# Side-chain preferences of a minibinder against a Jiella response regulator

An isoleucine on a helix of the target, a response regulator transcription factor from Jiella, lay beneath two helices of a 63-residue minibinder. All structures and binding effects described here were computed, and none was measured.

Target sequence: MGNFAEIPSVFCICRDTAERDCYVEYGRALVWQVWTSLDCDEATDELEIRTFDVLVIAGMVQNTLGATLLERIRNKPGPNQITPAILVVDHKNISEAAALGRRDHINIEHIEFGQMLMSSFRIIITGIIAGKIKESGSADRPAL

Starting binder: MSLSEEDKEFFKFRARVAKRAAELDPELVKENVEETIEYLKEEGNEKLLKYYEEYVKENFPFL

Predicted complex (target, then binder):
């Protein structure tokens, strides 16, 4: 039994169209259910309707910090209140990424730096879904 | 020749992904390493590429 894995469902809140197009292509290549948004309100509305296996959130979306959007999702009951998240930051946000790693209530399972490669997308999301990747929720915080 | 701070951060995240792949399946390590090498070749970053290849040889000799 269990010869087929469930198809991952991933919601990607993207910085720009280039990042969105990458995740769309990754979803097509991996045959995964990848949803994307470039808009904070659109993303929030969708996340109140459907549960996803993993969230992928850009460090900045429409001039809002991705961490702030994630806090909003966590601060009220909803289908994605505890959905594990990947935060994708660039070099200008490295100090913010370190600060986020120290905040247990956000439940960020992985922080990616720069452009997320397709193999990283596959590996990290598979690991999170399998319960083999944990970076938060303990007294020991990852160093950058 | 030393790596830039940006290159060091990229390297740290790539190393972390490779180690996590090893916890799942050695074949995933190979896929990630090959894609990272391809990325670095396309970027033209020969210093970081050499550094990363040495890291891979030392830490994942089974590839």
């Amino acid at each position: 039994m269990g010869n087929f894995a469930e198809i991952p469902s991933v919601f990607c809140i993207c910085r720009d169209t280039a990042e969105r197009d990458c995740y769309v292509e990754y979803g097509r290549a991996l045959v995964w259910q990848v949803w994307t948004s470039l808009d904070c309100d659109e993303a929030t509305d969708e996340l109140e309707i459907r549960t996803f296996d993993v969230l992928v959130i850009a460090g900045m979306v429409q001039n809002t910090l991705g961490a702030t959007l994630l806090e909003r999702i966590r601060n009220k009951p909803g289908p994605n209140q505890i959905t594990p998240a990947i935060l994708v930051v660039d070099h200008k946000n490295i100090s913010e990424a370190a600060a986020l790693g120290r905040r247990d209530h956000i439940n960020i399972e992985h922080i990616e730096f720069g452009q997320m490669l397709m193999s990283s997308f596959r590996i990290i999301i598979t690991g999170i879904i399998a319960g083999k990747i944990k970076e938060s929720g303990s007294a020991d915080r990852p160093a950058l | 020749m030393s790596l830039s701070e940006e290159d060091k951060e990229f390297f740290k995240f790539r190393a972390r992904v490779a180690k996590r792949a090893a916890e799942l399946d050695p074949e995933l390590v190979k896929e990630n390493v090959e894609e990272t090498i391809e990325y670095l070749k396309e970027e033209g970053n020969e210093k970081l590429l050499k550094y990363y290849e040495e890291y891979v040889k030392e830490n994942f000799p089974f590839l």

This residue, target Ile123, met Ala21 of the binder's first helix and Leu28 and Asn32 of its second. The first helix also laid Phe13 against target Ile111, Glu112 and Phe113, while the second reached target Leu117 through Glu35 and Tyr39. Each new design was made from the working design, the best found up to that point.

## The length of the first helix

The combination E6Y+F13L+A21N+L24I was predicted to be deleterious. These first-helix positions had touched the target from His91 at one end to Gly127 and Lys132 at the other. The variant could not be placed reliably, so the loss could not be traced to any one substitution, and the starting binder was retained.

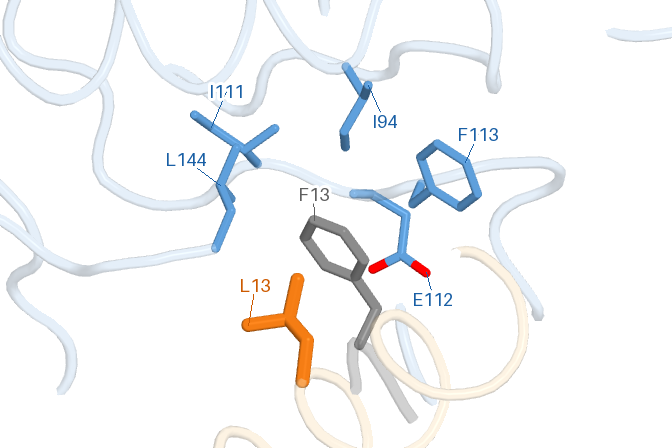
F13L overlaid on the earlier pose near target Ile111, Glu112 and Phe113, with the old side chain gray, the new one orange and target residues blue. Here and below, any dashes link polar atoms that lie close in one sampled model; a bond that most other predictions lack is treated as absent in the text.

E23Q was predicted to be neutral and was not adopted. Neither glutamate nor glutamine at this first-helix position held a steady contact with the target, which may explain why removing the charge mattered little.

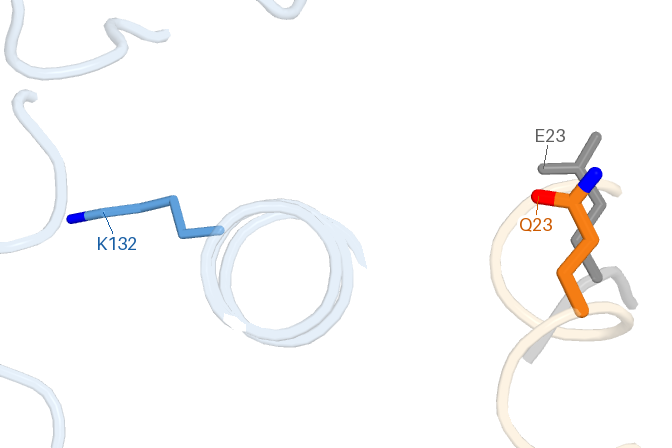
E23Q beside target Lys132.

E6K+R20I+E38D was expected to enhance affinity and became the working design. Binder Arg20 had formed a salt bridge with target Glu135, whereas Ile20 rested against target Ile123 and Ile133. Binder residue 6 moved from target His91 to Phe113, and residue 38 stayed out of contact. Burying a branched hydrocarbon against the isoleucines was a plausible source of the gain, although R20I was never tested alone.

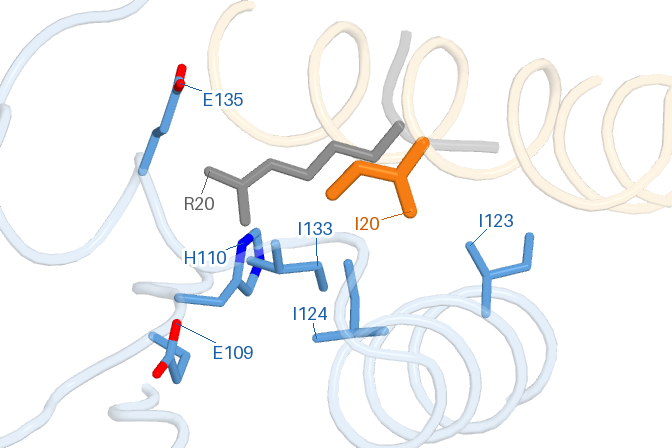
R20I among target Ile123, Ile124, Ile133 and Glu135.

## The second helix and the outer surface

A large loss of affinity was predicted for L28V+E35T+Y39H, which was discarded. In the second helix, Leu28 had lain against target Arg122 and Ile123, and Tyr39 against target Leu117. Binder Glu35 had hydrogen-bonded to the backbone of target Met118 and Ser119 and to the Ser119 side chain. No dependable pose emerged, but all three replacements were smaller and may have fallen short of these partners.

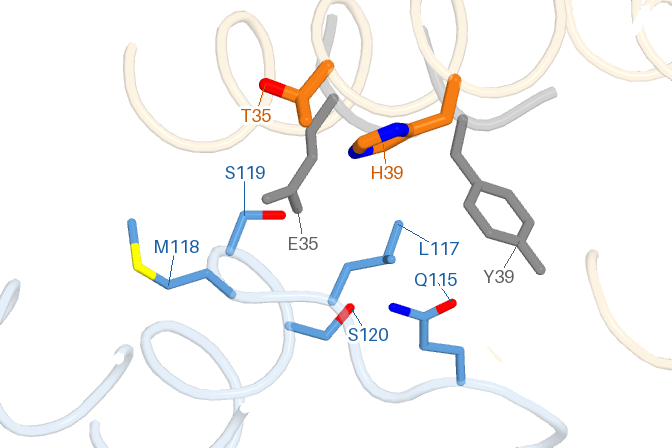
E35T+Y39H overlaid on the earlier pose near target Leu117, Met118 and Ser119.

A15K+E27Q+E42K+L63A was predicted to be beneficial and was carried forward. None of these positions touched the target steadily, before or after. The binder nevertheless shifted, bringing its Lys6, Phe10 and Phe13 against target Glu112, Gln115 and Ser120, respectively, and giving up contacts with target Phe113 and Ile94. Its net charge also became more positive, but the contacts offered no direct explanation for the gain.

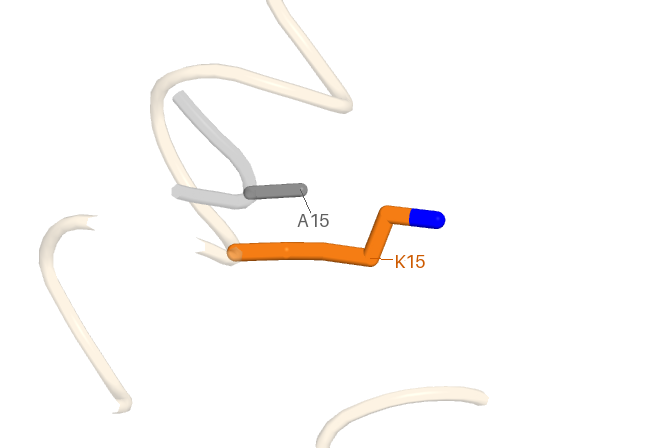
A15K, with no target residue near enough to be drawn.

On its own, Y39K was expected to reduce affinity sharply, so the tyrosine stayed. Its ring had covered target Leu117, and with lysine the complex could not be modelled with confidence. A flexible, charged side chain was probably a poor substitute for a broad aromatic face against leucine.

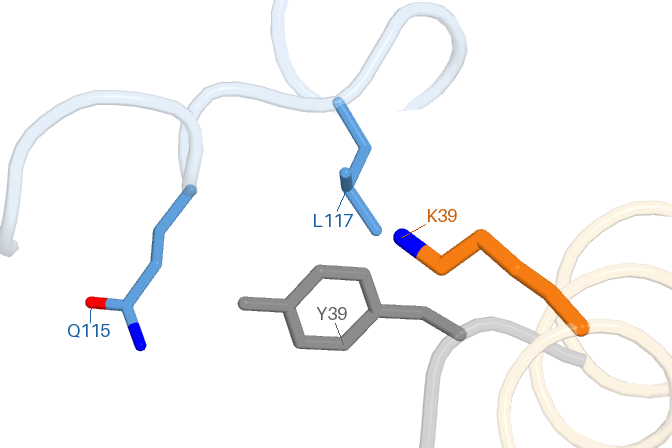
Y39K overlaid on the earlier pose beside target Gln115 and Leu117.

## The target helix around Ile123 and Gly127

The design E9H+I20F+L24S+E31Y was predicted to be strongly deleterious and was set aside. In a shifted pose, binder Phe20 extended to target Gly127 and Lys132, but Ser24 lost the packing that leucine had made on those residues and Thr126. Binder Tyr31 lay against target Ser119 in place of the salt bridge to Arg122, and His9 lost the hydrogen bond to target His110. Either lost packing or lost polar pairing could have been responsible.

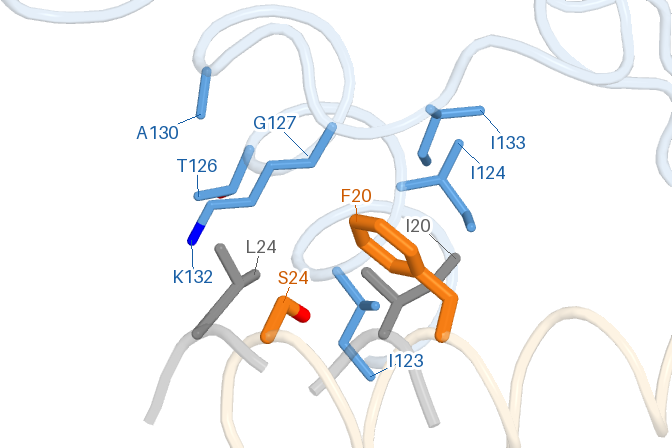
I20F+L24S near target Ile123, Gly127, Lys132 and Ile133.

L24E was expected to reduce affinity greatly and was rejected. Binder Leu24 had covered target Thr126, Gly127 and Lys132, whereas glutamate only grazed the lysine and formed no salt bridge. Glycine leaves a shallow hollow on a helix, and filling it with a nonpolar group apparently mattered more than offering an opposite charge to a nearby lysine.

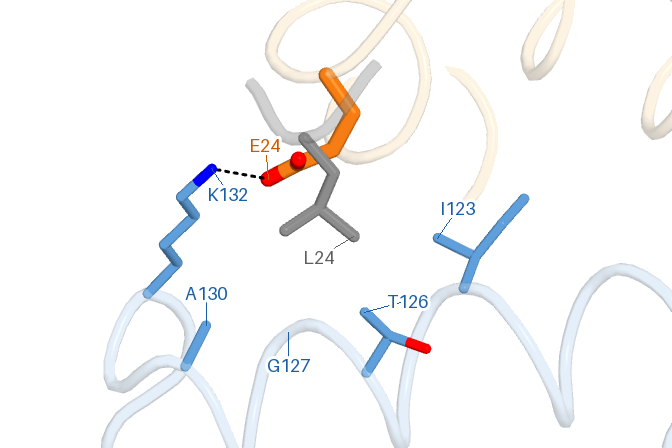
L24E opposite target Thr126, Gly127 and Lys132.

For A21E the prediction was strongly deleterious, and alanine was kept. Its methyl group had sat directly on target Ile123. The variant had no trustworthy pose, but a longer, charged side chain would probably have been crowded there and partly stripped of water.

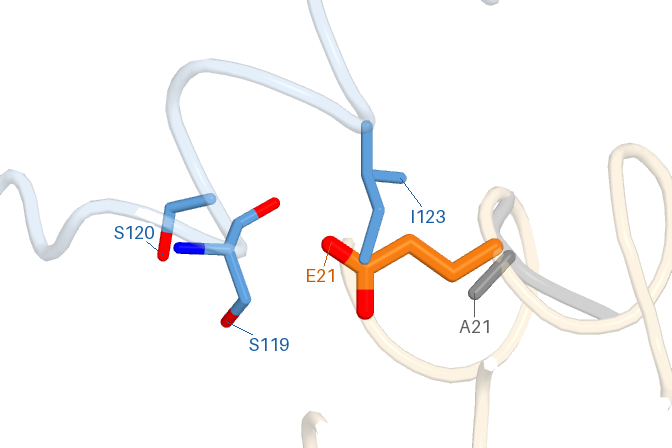
A21E overlaid on the earlier pose near target Ser119, Ser120 and Ile123.

## The target loop and the serines beyond it

I20A+N32D+E35K was expected to reduce affinity severely and was not pursued. Binder Ile20 had packed against target Ile123 and Ile133, while binder Asn32 and Glu35 had both hydrogen-bonded to target Ser119. No reliable placement was found. Lysine cannot accept hydrogen bonds from backbone amides as glutamate can, although the shortened residue 20 or the new charge at 32 may also have contributed.

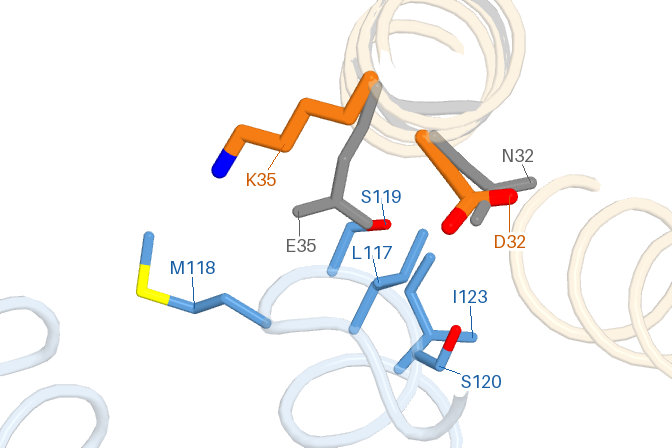
N32D+E35K overlaid on the earlier pose near target Met118, Ser119 and Ser120.

With F10V+V17S+E23V, predicted affinity fell, and the working design stood. Binder Val17 had nestled against target Ser120, Ile123 and Ile124, whereas serine hydrogen-bonded to target Glu112. The pose shifted, binder residue 10 moved from target Gln115 to Phe113, and Val23 made no lasting contact. The new hydrogen bond seemed not to repay the lost nonpolar packing.

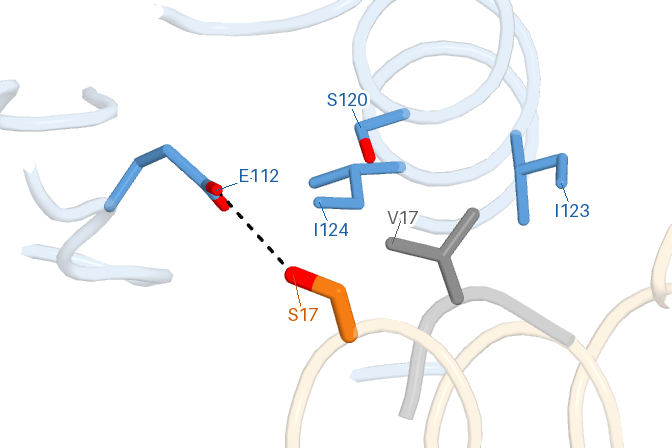
V17S with target Glu112, Ser120, Ile123 and Ile124.

The single substitution R14H was expected to enhance affinity and entered the working design. Arginine at this first-helix position had hydrogen-bonded to target Ser120. Histidine kept that bond, added another to the backbone of target Gln115 and lay against Leu117, while binder Asn32 regained a bond to target Ser120. A compact ring able to donate and accept hydrogen bonds appeared to suit this junction of loop and helix.

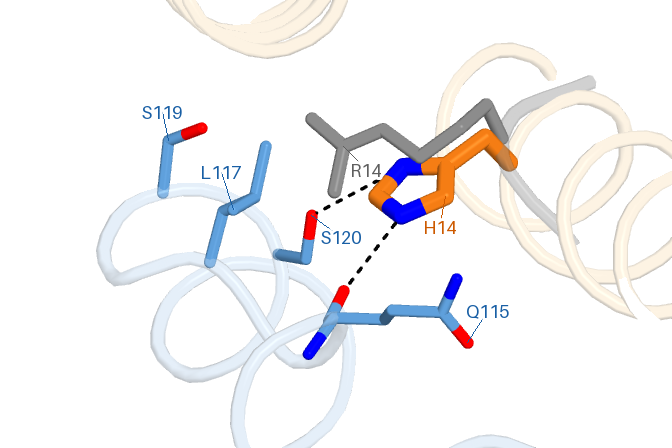
R14H beside target Gln115, Leu117 and Ser120.

F10Q+H14S+L28E+Y39H was predicted to be highly deleterious and was dropped. The binder adopted a different pose, with Gln10 on target Ala98 and Ser14 merely brushing target Glu109 and His110. Binder His39 still met target Leu117, and Glu28 gained a salt bridge to target Arg122. An attractive new ion pair was thus a poor guide to the interface as a whole.

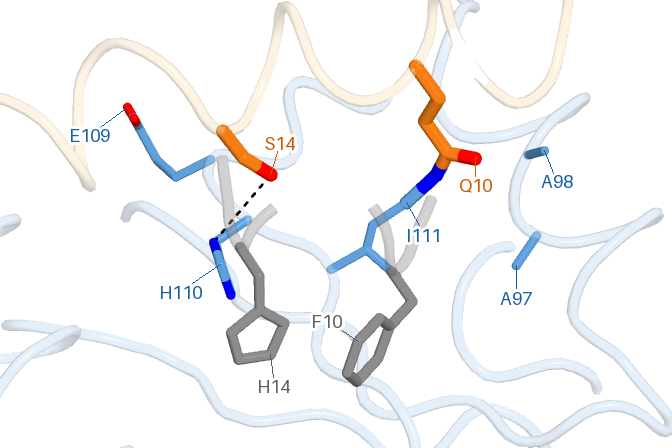
F10Q+H14S near target Ala98, Glu109 and His110, with the old binder overlaid on the new pose.

A beneficial effect was predicted for F10S+K12R+E23Q, and all three substitutions were kept. Binder Ser10 hydrogen-bonded to target Gln115, against which phenylalanine had only packed, although binder His14 lost its bond to target Ser120. Binder residue 12 remained out of contact, and residue 23 still only skimmed target Lys132. Since E23Q had been neutral earlier, pairing a hydroxyl with the glutamine amide was the likeliest explanation, though an unproven one.

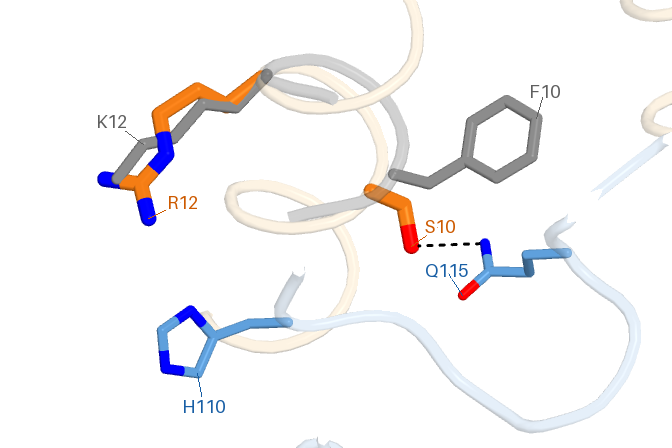
F10S+K12R with target His110 and Gln115.

## The target strand and the adjoining loop and helix

K6R+F13M+V17A was expected to reduce affinity markedly and was not retained. Binder Phe13 had spanned target Glu109, Ile111, Met116, Ser120 and Ile124, linking strand and helix, whereas methionine reached only target His110, Ile111 and Phe113. Binder Ala17 scarcely met the target helix, and Arg6 lacked the salt bridge that lysine had made to target Glu112. Together the changes probably hollowed out the nonpolar centre of the interface.

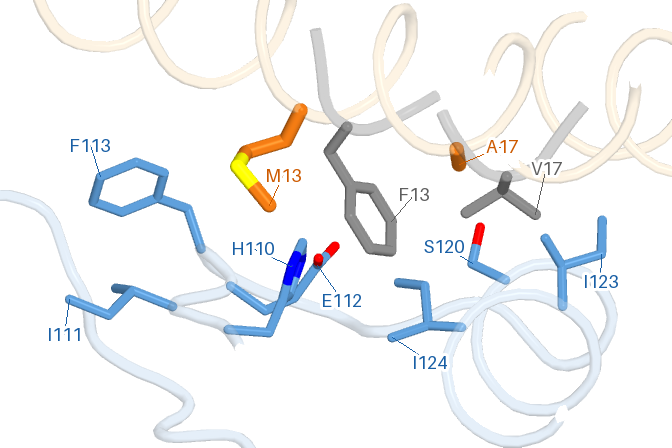
F13M+V17A among target Ile111, Phe113, Ser120 and Ile124.

The prediction for S10Q+E35I+T36V+Y39N was strongly deleterious, leaving the working design unchanged. Binder Ile35 touched target Ser119, but its hydrocarbon side chain could not reproduce glutamate's hydrogen bonds. Binder Gln10 and Val36 made no steady contact, and Asn39 kept target Leu117 but lost Gln115. The missing hydrogen bonds were a likely cause, inseparable here from removal of the tyrosine ring.

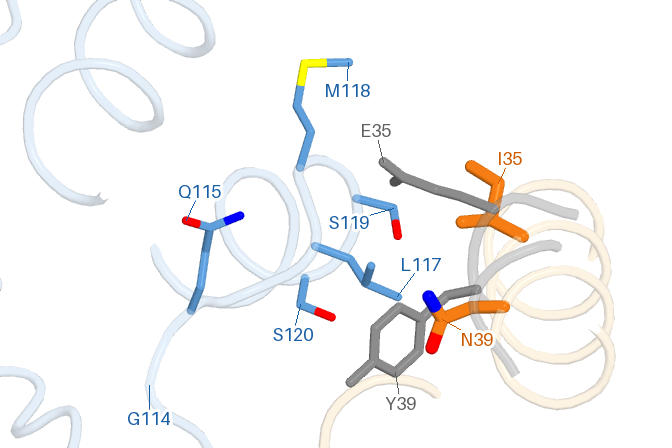
E35I+Y39N near target Gln115, Leu117, Met118 and Ser119.

K6S+F13A+E35A brought a steep fall in expected affinity and was discarded. It removed the side chains that had paired with target Glu112, bridged target Ile111 and Ile124, and bonded to target Met118 and Ser119. The truncated side chains left no credible pose from which to apportion the loss.

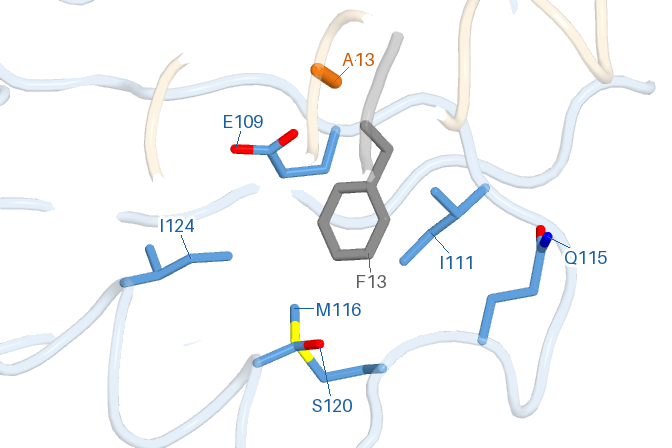
F13A overlaid on the earlier pose among target Ile111, Met116, Ser120 and Ile124.

E9A+R16Q+A21I was predicted to be severely deleterious and was not adopted. Binder Ala9 lost target His110, and Gln16 exchanged a salt bridge with target Glu109 for backbone hydrogen bonds to Asn107 and Glu109. Binder Ile21 reached target Ile124 as well as Ile123, but the pose shifted and binder Lys6 left target His91 and Glu112. Extra bulk at position 21 may have displaced the helix, an inference consistent with A21E.

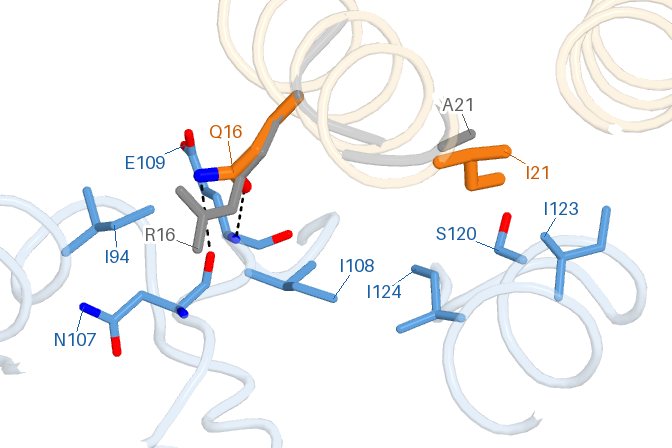
R16Q+A21I near target Asn107, Glu109, Ile123 and Ile124, with the old binder overlaid on the new pose.

## The interface as a whole

The best design overall was the one completed by F10S+K12R+E23Q, which also carried E6K+R20I+E38D, A15K+E27Q+E42K+L63A and R14H. Its interface was modelled with confidence, and its predicted binding was far better than that of the starting binder.

Final binder: MSLSEKDKESFRFHKRVAKIAAQLDPQLVKENVEETIDYLKKEGNEKLLKYYEEYVKENFPFA

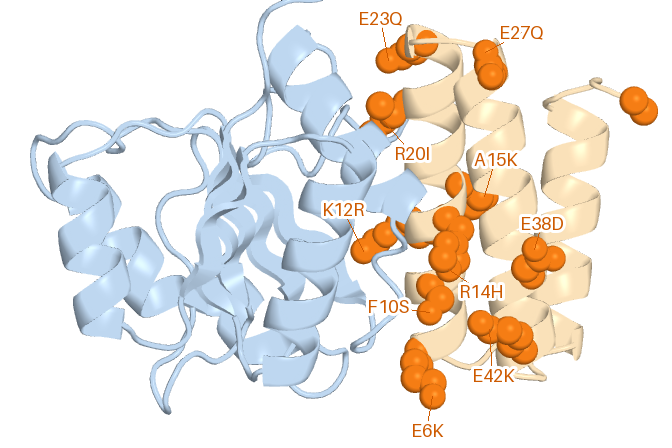
The final complex, with the target pale blue, the binder pale orange and side chains that differ from the start as orange spheres.

The predictions favored a nonpolar binder face along the target helix bearing Ile123. It comprised an aromatic Phe13 between strand and helix, aliphatic Val17, Ile20 and Leu28, a small Ala21 on the isoleucine itself, and Leu24 over target Gly127, with the ring of binder Tyr39 on target Leu117. Single substitutions supported the choices at binder positions 21, 24 and 39, and also histidine over arginine at 14, although His14 was not among the final model's main contacts. The other preferences rested on combined changes.

Around this face, the predictions favored polar groups with specific partners. Binder Glu35 and Asn32 engaged the target around Ser119, binder Ser10 bonded to target Gln115, and binder Lys6, Arg16 and Glu31 paired with target Glu112, Glu109 and Arg122, respectively. The changes to avoid were glutamate at binder positions 21 and 24, lysine at 39 and, less certainly, replacing Glu35 or shrinking Phe13 or Val17.